Biochemist: A phenylalanine sits among the aliphatic and charged side chains of a helical site. The target is a hemerythrin-like domain-containing protein from Bacillota, possibly just one domain of it, and the binder is a nanobody, numbered sequentially rather than by an antibody scheme.

The target reads: MDWENISSIDLVDYIEKEHNKYLEGIMPELSRLTTLILKVHESEHRELSMVHRLYHIIQVDLIQQIFKEQIGIFPLIKMYTKKPSKELLDEMLETIENILPLIDETKELLNELNNITDGYTAPEDGCVTYDNTYEKLAEFESNILKKISLEEDVLFPRLKEELDRY

The starting nanobody reads: QVQLQESGGGLVQAGGSLRLSCAASGNIFSINSVGWYRQAPGKERELVAGIFAGIVSGYADSVKGRFTISRDNAKNTVYLQMNSLKPEDTAVYYCAVTSLILSLLPGNIDYWGQGTQVTVSS

A model of the two together, with the target as the first chain:
Amino acid sequence: MDWENISSIDLVDYIEKEHNKYLEGIMPELSRLTTLILKVHESEHRELSMVHRLYHIIQVDLIQQIFKEQIGIFPLIKMYTKKPSKELLDEMLETIENILPLIDETKELLNELNNITDGYTAPEDGCVTYDNTYEKLAEFESNILKKISLEEDVLFPRLKEELDRY
Amino acid sequence: QVQLQESGGGLVQAGGSLRLSCAASGNIFSINSVGWYRQAPGKERELVAGIFAGIVSGYADSVKGRFTISRDNAKNTVYLQMNSLKPEDTAVYYCAVTSLILSLLPGNIDYWGQGTQVTVSS
């Protein structure tokens, strides 16, 4: 898809529909699966306590990022497109400044999760549930990194460039 | 079919407190995003607070530090504790649920409650 030429309204709709919808569906399941494999396999695989902890920190960060977007960015984009103003732009840019540290933390935690799981490679002595959990964690990481890329490389820079108008 | 019913609204003096409740007809609050919204006369409905799977998503800046969203799974109920109320908080308050979407944007809401009036007198 040509992200450089998609409207900001259409990009927001894409993020909501393709990324935030996926994340809503998978988060309760991953919470359950990471807890289950910890309970069953902890004695043989001590790293699972950290996998469980990392997943749940990431989950909280994402929920908070998505809420901030829905208060201070996504609805304001529609208003700004119809009637540009510095006041709306400044509000969105302030929200972006508050989100960026959470995004940076999420990337660091995902990298740590990737490392501790050896690139989401389940151990040979794991069960089907262990394999499934790591497969779903890999999909989760991929989806989050795509969402972040759309925001950091397309949406947020586009909004920052609007400052040249004023 | 899910039905949402708000309660706990009423008339209160500035500086006072109210606790709103949103009861659901099914066990929907454990896996869905729940939001509290308000609509003052002549204004658009605005998101005030959100909770997803027991995790507080956040609060609007205008109510942060004064309002607290919480959930009681055993009662299938979500609450909004409102402290230090101001006349500007006067509105109809709605709870709302999105099924299978983290989005609390109004266009993504699957089920709205009927609303409960909150009036804060000076």
């Amino acid at each position: 898809m040509d992200w450089e030429n998609i409207s900001s309204i259409d990009l927001v709709d894409y993020i909501e529909k393709e990324h935030n919808k996926y994340l809503e569906g998978i988060m309760p399941e991953l919470s359950r699966l990471t807890t289950l494999i910890l309970k069953v396999h902890e004695s043989e695989h001590r790293e699972l306590s950290m996998v469980h902890r990392l997943y749940h920190i990431i989950q909280v960060d994402l929920i908070q990022q998505i809420f901030k977007e829905q208060i201070g960015i996504f609805p304001l984009i529609k208003m700004y497109t119809k009637k540009p103003s510095k006041e709306l732009l400044d509000e969105m840019l302030e929200t972006i400044e508050n989100i960026l540290p959470l995004i940076d933390e999420t990337k660091e935690l995902l990298n740590e999760l990737n490392n501790i799981t050896d690139g989401y490679t389940a151990p040979e002595d794991g069960c089907v549930t262990y394999d499934n959990t790591y497969e779903k964690l890999a999909e989760f990481e991929s989806n989050i990194l795509k969402k972040i890329s759309l925001e950091e490389d397309v949406l947020f820079p586009r909004l920052k460039e609007e400052l040249d108008r004023y | 079919q899910v039905q949402l019913q708000e309660s706990g609204g009423g008339l209160v003096q500035a500086g006072g407190s109210l606790r709103l409740s949103c009861a659901a007809s099914g066990n929907i609050f454990s896996i869905n995003s729940v939001g509290w919204y308000r609509q003052a006369p002549g204004k658009e409905r605005e998101l005030v607070a959100g909770i997803f799977a027991g995790i507080v998503s956040g609060y609007a800046d205008s109510v942060k530090g004064r309002f607290t969203i919480s959930r009681d799974n055993a009662k299938n109920t979500v609450y909004l504790q409102m402290n230090s109320l101001k006349p500007e908080d006067t509105a109809v308050y709605y709870c709302a649920v999105t099924s299978l979407i983290l989005s609390l944007l109004p266009g993504n809401i699957d089920y709205w409650g009927q609303g409960t009036q909150v009036t804060v007198s000076s």

Structural biologist: Every structure and outcome here is a computed view of the interface, with no laboratory measurement behind it. Initially, the binder's CDR2 lies against target Met27, Ile63 and Phe67, and framework Leu47 meets target Phe67 and Ile71. The CDR3 backbone hydrogen-bonds to target Glu24 and Gln70. Substitutions are always in the binder, made on the best design so far, the working design.

Biochemist: A candidate with p.Val56Tyr in CDR2 and p.Leu102Arg in CDR3 binds about as well as the start. True or false?

Structural biologist: False; it is predicted to bind far worse, with no dependable placement on the target. Val56 only grazes target Gln64, whereas Leu102 rests against target Leu23, Glu24, Met27 and Ile66. Arginine plausibly suits that largely greasy patch poorly, though the tyrosine may share the blame.

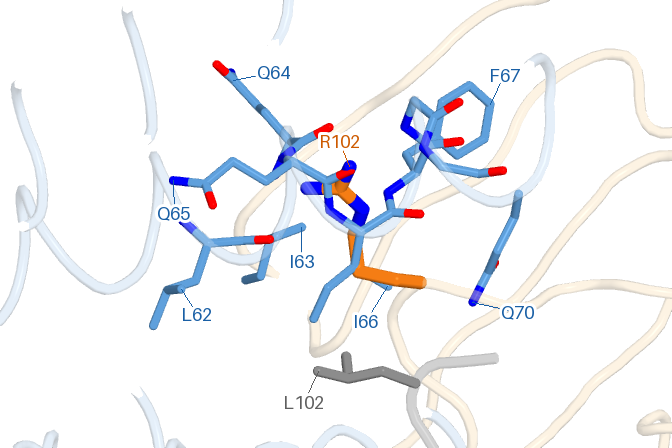
The p.Leu102Arg variant laid onto the earlier pose near target Ile63, Ile66 and Phe67, with the old side chain gray, the new one orange and target residues blue. The close-ups each come from a single predicted structure, whose polar contacts are dashed; the text follows the consensus of the predictions, so the two can differ.

Biochemist: Does p.Ser57Trp, in CDR2, render the binder less effective?

Structural biologist: Yes, far less effective in the prediction. Serine lies against target Phe67, and with tryptophan no convincing complex emerges. Aromatic rings can pair well, but there is probably no room for an indole here.

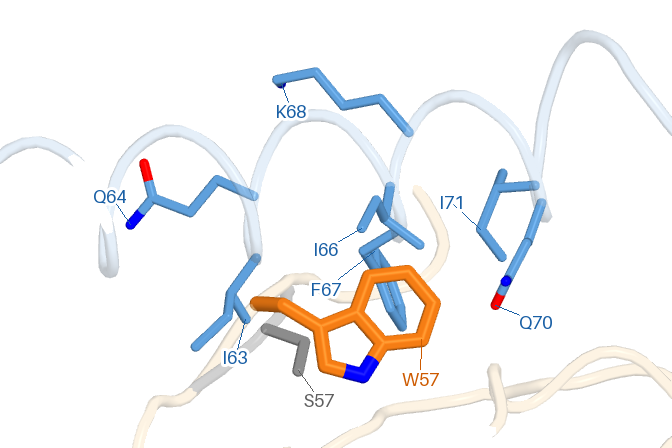
The p.Ser57Trp variant laid onto the earlier pose near target Ile63, Gln64 and Phe67.

Biochemist: Would you expect p.Gly58Ser in CDR2, with p.Leu105Asp in CDR3, to loosen the hold?

Structural biologist: Yes, the modelled hold loosens greatly, and the pose becomes uncertain. Gly58 just brushes target Phe67, while Leu105 covers target Gln70 and Pro75. Aspartate trades that hydrophobic cover for a charge, but the two substitutions cannot be separated here.

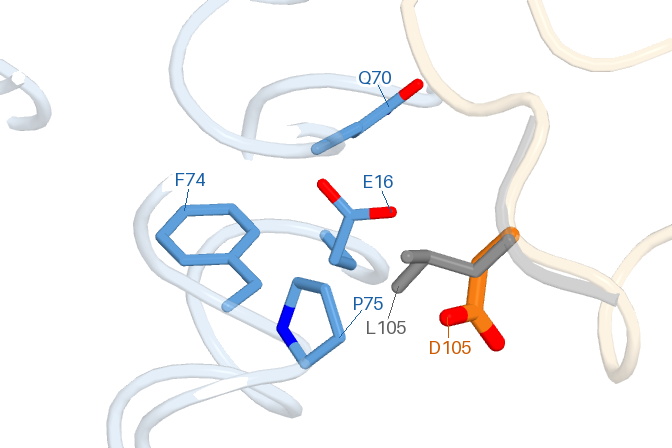
The p.Leu105Asp variant laid onto the earlier pose near target Glu16, Gln70, Phe74 and Pro75.

Biochemist: Is p.Leu105Lys alone an upgrade?

Structural biologist: No, it is a large predicted downgrade, again without a reliable pose. Both charges now fare badly at this position, which suggests that the surface around target Gln70 and Pro75 prefers a nonpolar partner.

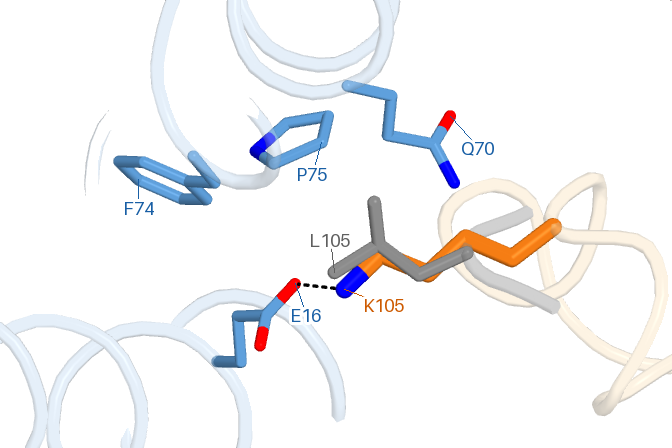
The p.Leu105Lys substitution near target Glu16, Gln70, Phe74 and Pro75.

Biochemist: Any binding penalty from p.Tyr59Asn, at the end of CDR2, with p.Leu102Glu?

Structural biologist: Yes, a heavy computed penalty, with no settled binding mode. Tyr59 hardly reaches target Phe67, so I suspect the glutamate, which removes leucine's packing and brings a negative charge toward target Glu24. Still, neither charged replacement of Leu102 is tested alone.

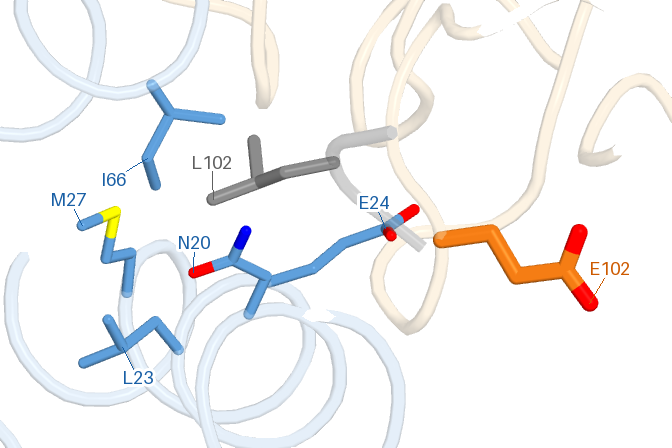
The p.Leu102Glu variant laid onto the earlier pose near target Leu23, Glu24, Met27 and Ile66.

Biochemist: With p.Gly54Ile in CDR2, binding stays about the same. True or false?

Structural biologist: False; predicted binding improves, and this becomes the working design. Neither residue touches the target consistently, so any benefit looks indirect. Binder Phe52 leaves target Glu24 for Ile66 and Phe67, and framework Glu44 gains a salt bridge to target Lys82. Meanwhile binder Leu47 loses target Phe67, and binder Ile55 loses target Ile63. Restricting a flexible glycine may reseat the loop.

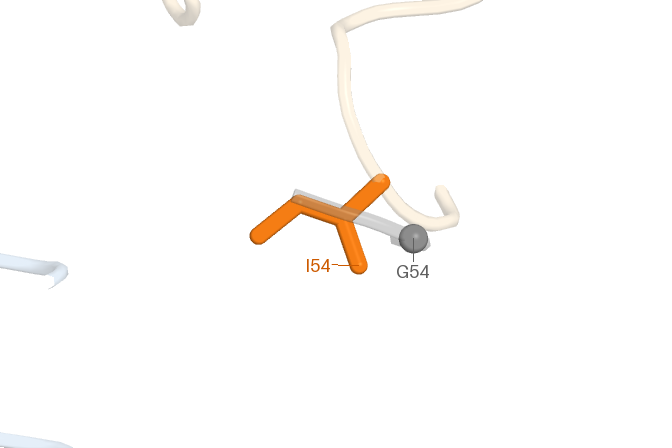
The p.Gly54Ile substitution, with no target residue close enough to draw.

Biochemist: Does p.Gly58Leu make the binder less effective?

Structural biologist: Yes, it is predicted to be less effective. Glycine skims target Phe67 and Ile71, whereas leucine presses against target Ile63, Gln64 and Phe67. Binder Leu47 regains target Phe67, but Phe52 loses target Ile66 and the Glu44 salt bridge goes. The new side chain seems to make its contacts at the expense of others.

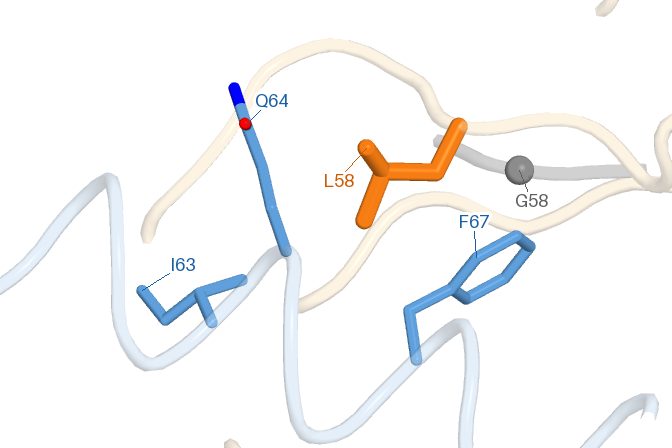
The p.Gly58Leu substitution near target Ile63, Gln64 and Phe67.

Biochemist: Would you expect p.Gly107Glu and p.Ile109Val, both in CDR3, to loosen the hold?

Structural biologist: No, the modelled hold tightens, and both are carried forward. Gly107 has no lasting contact, but glutamate reaches target Lys78 in a salt bridge, and binder Leu104 settles against target Phe67. Position 109 stays clear of the target either way. The charge pair is the likelier explanation, although it is not isolated.

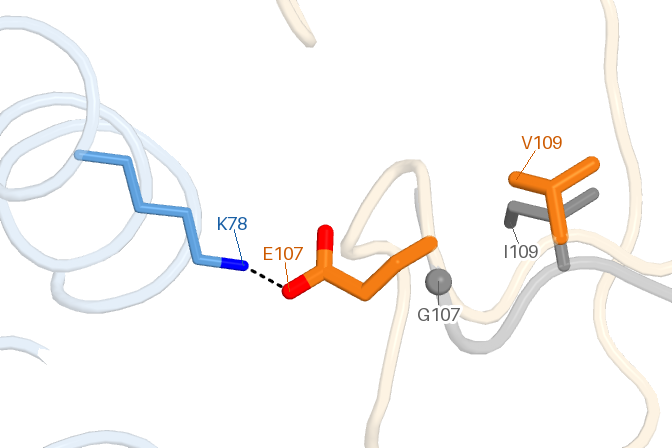
The p.Gly107Glu and p.Ile109Val substitutions, with target Lys78.

Biochemist: Is p.Ile28Thr in CDR1, with p.Ile55Gly in CDR2, an upgrade?

Structural biologist: Yes, a predicted upgrade, and both join the working design. Neither position holds a steady contact before or after. Binder Glu44 comes to rest on target Met79, while Leu104 leaves target Phe67. These contacts do not explain the gain.

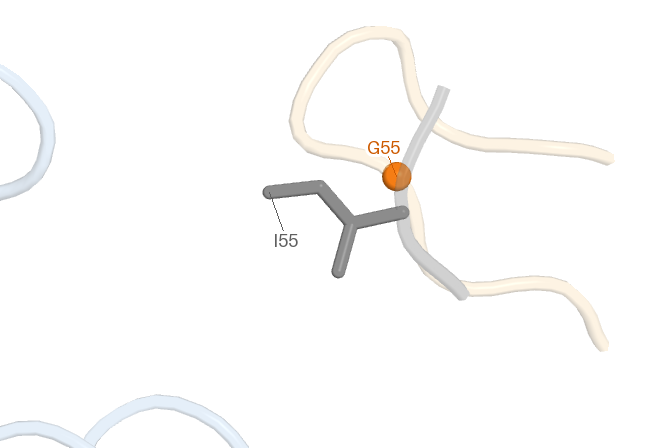
The p.Ile55Gly substitution, with no target residue near enough to show.

Biochemist: Any penalty from p.Ser57Gly?

Structural biologist: None; the prediction shows a bonus, so glycine stays. Serine by now only grazes target Gln64 and Phe67, and glycine keeps just the light touch on Phe67. Binder Leu102 also loses target Met27. With no contact gained, I infer that this stretch benefits from minimal bulk or backbone freedom, consistent with the tryptophan result.

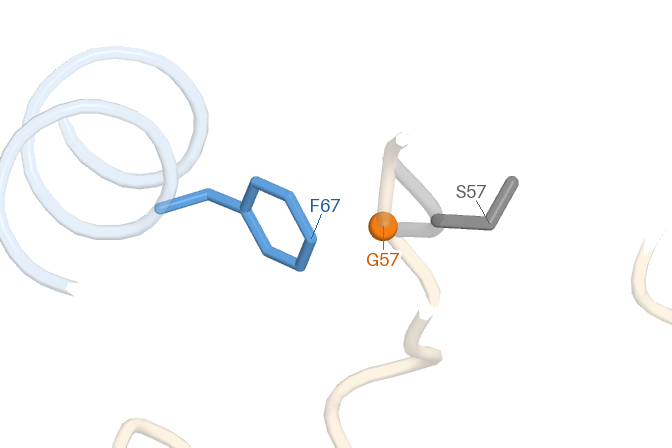
The p.Ser57Gly substitution beside target Phe67.

Biochemist: A candidate with p.Gly57Ser and p.Gly58Leu binds about as well as the working design. True or false?

Structural biologist: False; predicted binding is far worse, with no trustworthy pose. Both glycines lie lightly against target Phe67. Serine at 57 and leucine at 58 each lose to glycine in single comparisons, so together they probably crowd that ring or distort the loop.

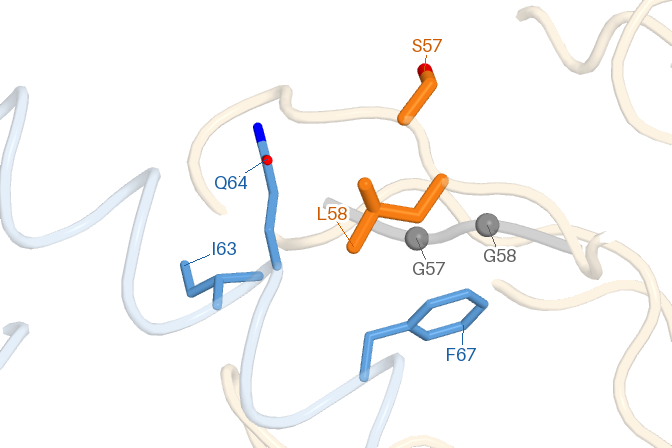
The p.Gly57Ser and p.Gly58Leu variant laid onto the earlier pose near target Ile63, Gln64 and Phe67.

Biochemist: Does p.Gly57Leu, with p.Ser103Asp in CDR3, render the binder less effective?

Structural biologist: Yes, much less, by prediction. Leucine loses glycine's faint contact with target Phe67, while aspartate, like serine, only skims target Gln70. Binder Glu44 gains a salt bridge to target Lys82, but Leu47 loses target Phe67, and Ile54 loses target Met27, which it reaches in the working design. Bulk at 57 is a reasonable suspect, though the added charge may contribute.

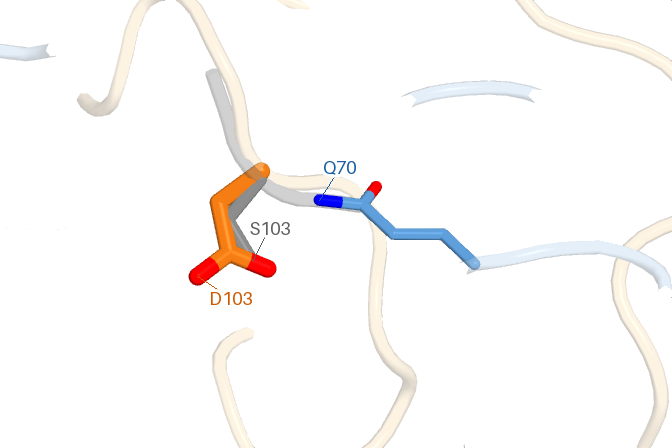
The p.Ser103Asp substitution beside target Gln70.

Biochemist: Would you expect p.Ile54Met with p.Gly58Ile to loosen the hold?

Structural biologist: Yes, the computed hold loosens sharply. Ile54 lies on target Met27 and Ile63; methionine meets target Pro28, Gln59 and Ile63, and Ile58 presses on target Phe67. The pose shifts. Binder Leu102 recovers target Met27, but Glu44, Leu47 and Phe52 lose target Met79, Ile71 and Ile66, respectively. A branched side chain at 58 may wedge the surfaces apart, though methionine is not cleared.

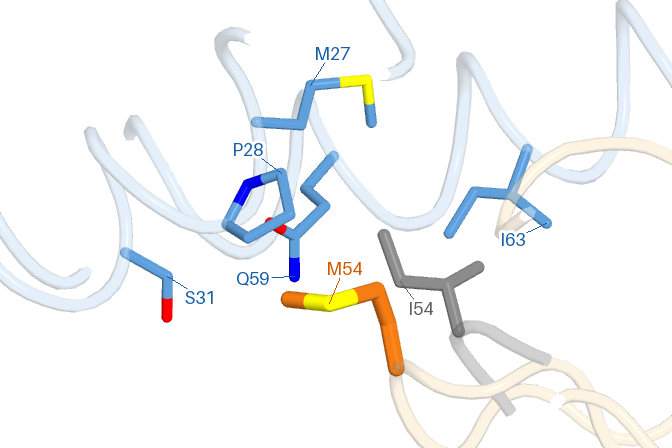
The p.Ile54Met substitution near target Met27, Pro28, Gln59 and Ile63.

Biochemist: Is p.Ile54Leu with p.Glu107Trp an upgrade?

Structural biologist: Yes, the predictions make it an upgrade, and both are kept. Leucine retains target Met27 and exchanges target Ile63 for Pro28. Tryptophan gives up the salt bridge and spreads across target Phe74, Pro75 and Lys78. An indole suits aromatic and proline rings and lysine's aliphatic stem, but this pair cannot apportion the credit.

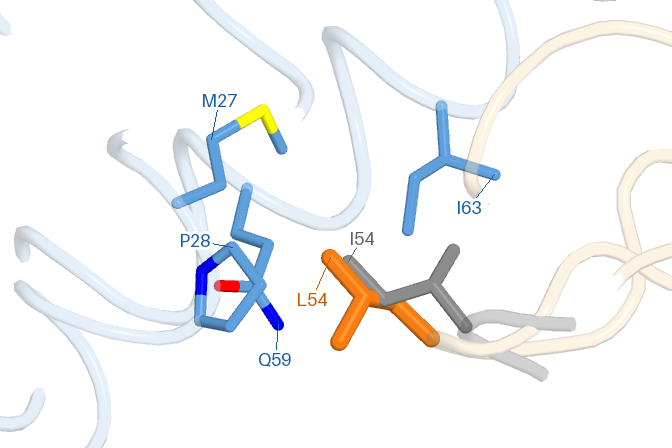
The p.Ile54Leu substitution near target Met27, Pro28, Gln59 and Ile63.

Biochemist: Any binding penalty from p.Trp107Gly?

Structural biologist: Yes, a large predicted penalty. The packing against target Phe74, Pro75 and Lys78 disappears. Binder Leu54 also leaves target Met27 and Pro28, and framework Asp61 loses its hydrogen bond to target Asn98. Binder Val56 and Leu102 pick up target Ile63, evidently without compensating. This single substitution suggests that the indole steadies the wider interface.

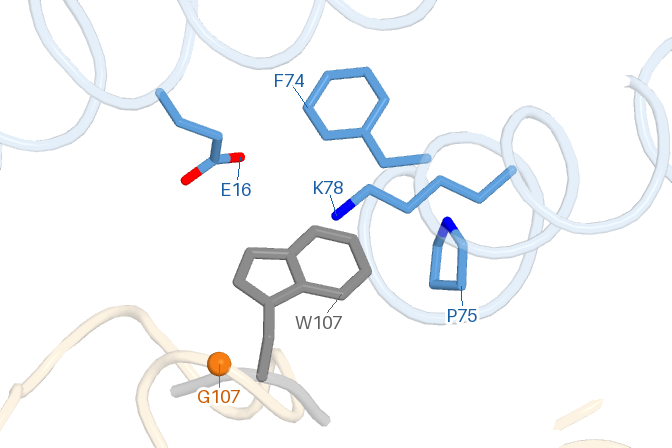
The p.Trp107Gly substitution near target Phe74, Pro75 and Lys78.

Biochemist: With p.Phe52Tyr in CDR2 and p.Gly58Ser, binding is about unchanged. True or false?

Structural biologist: False; it is predicted to be worse. Tyrosine keeps phenylalanine's packing on target Ile63, Ile66 and Phe67, and hydrogen-bonds to target Gln70 instead of packing against it. Ser58 sits more firmly on target Phe67 than glycine does. Burying a hydroxyl can cost more than its hydrogen bond repays, or serine may crowd the ring; either could be responsible.

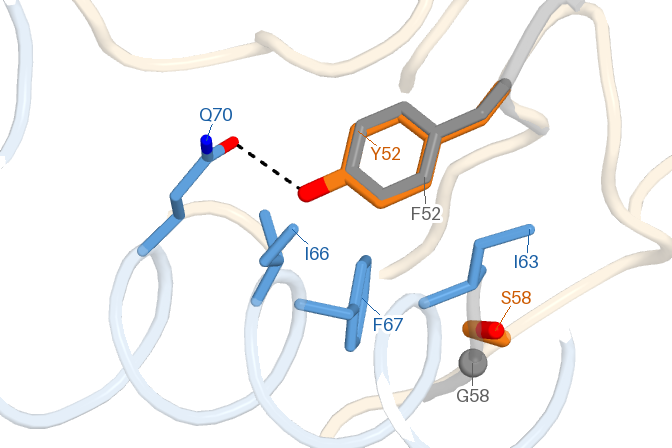
The p.Phe52Tyr and p.Gly58Ser substitutions near target Ile63, Ile66, Phe67 and Gln70.

Biochemist: Does p.Trp107Asp render the binder less effective?

Structural biologist: Yes, less effective in the prediction. Aspartate gives up target Phe74 and Pro75 and scarcely reaches target Lys78, perhaps being too short for glutamate's salt bridge. Binder Leu54 loses target Pro28, and Asp61 loses target Asn98. Binder Val56 gains target Ile63, and Leu102 gains target Met27 and Ile63, but these apparently cannot replace the indole.

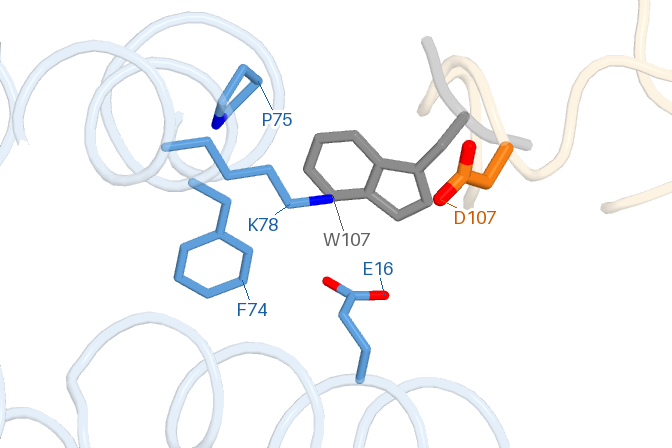
The p.Trp107Asp substitution near target Phe74, Pro75 and Lys78.

Biochemist: Which design comes out best overall?

Structural biologist: The one carrying p.Ile28Thr, p.Gly54Leu, p.Ile55Gly, p.Ser57Gly, p.Gly107Trp and p.Ile109Val. It is predicted to bind far better than the start, with a confidently modelled interface.

Its sequence is: QVQLQESGGGLVQAGGSLRLSCAASGNTFSINSVGWYRQAPGKERELVAGIFALGVGGYADSVKGRFTISRDNAKNTVYLQMNSLKPEDTAVYYCAVTSLILSLLPWNVDYWGQGTQVTVSS

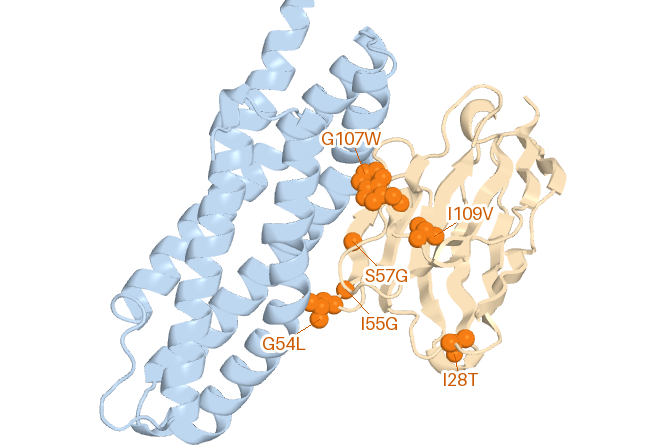
The whole final complex, with the target pale blue, the binder pale orange and side chains that differ from the start as orange spheres.

Biochemist: So what does this target want from a binder?

Structural biologist: The predictions favor hydrophobic side chains over its helices: binder Phe52 against target Ile63, Ile66 and Phe67, Leu47 against target Phe67 and Ile71, and an aliphatic residue at 54 by target Met27 and Pro28. In CDR3, they favor backbone hydrogen bonds to target Glu24 and Gln70, Leu102 by target Leu23, Leu105 over target Pro75, and a large aromatic at 107 across target Phe74, Pro75 and Lys78.

Framework Glu46, Asp61 and Lys64 remain near like charges on target Glu91, Glu94 and Lys68, and no candidate tests relieving them. Beside target Phe67, the predictions favor glycine at binder positions 57 and 58, although most evidence at 58 comes from paired substitutions. They argue against bulk there, against a small residue at 107, and against charge at 105 and probably 102.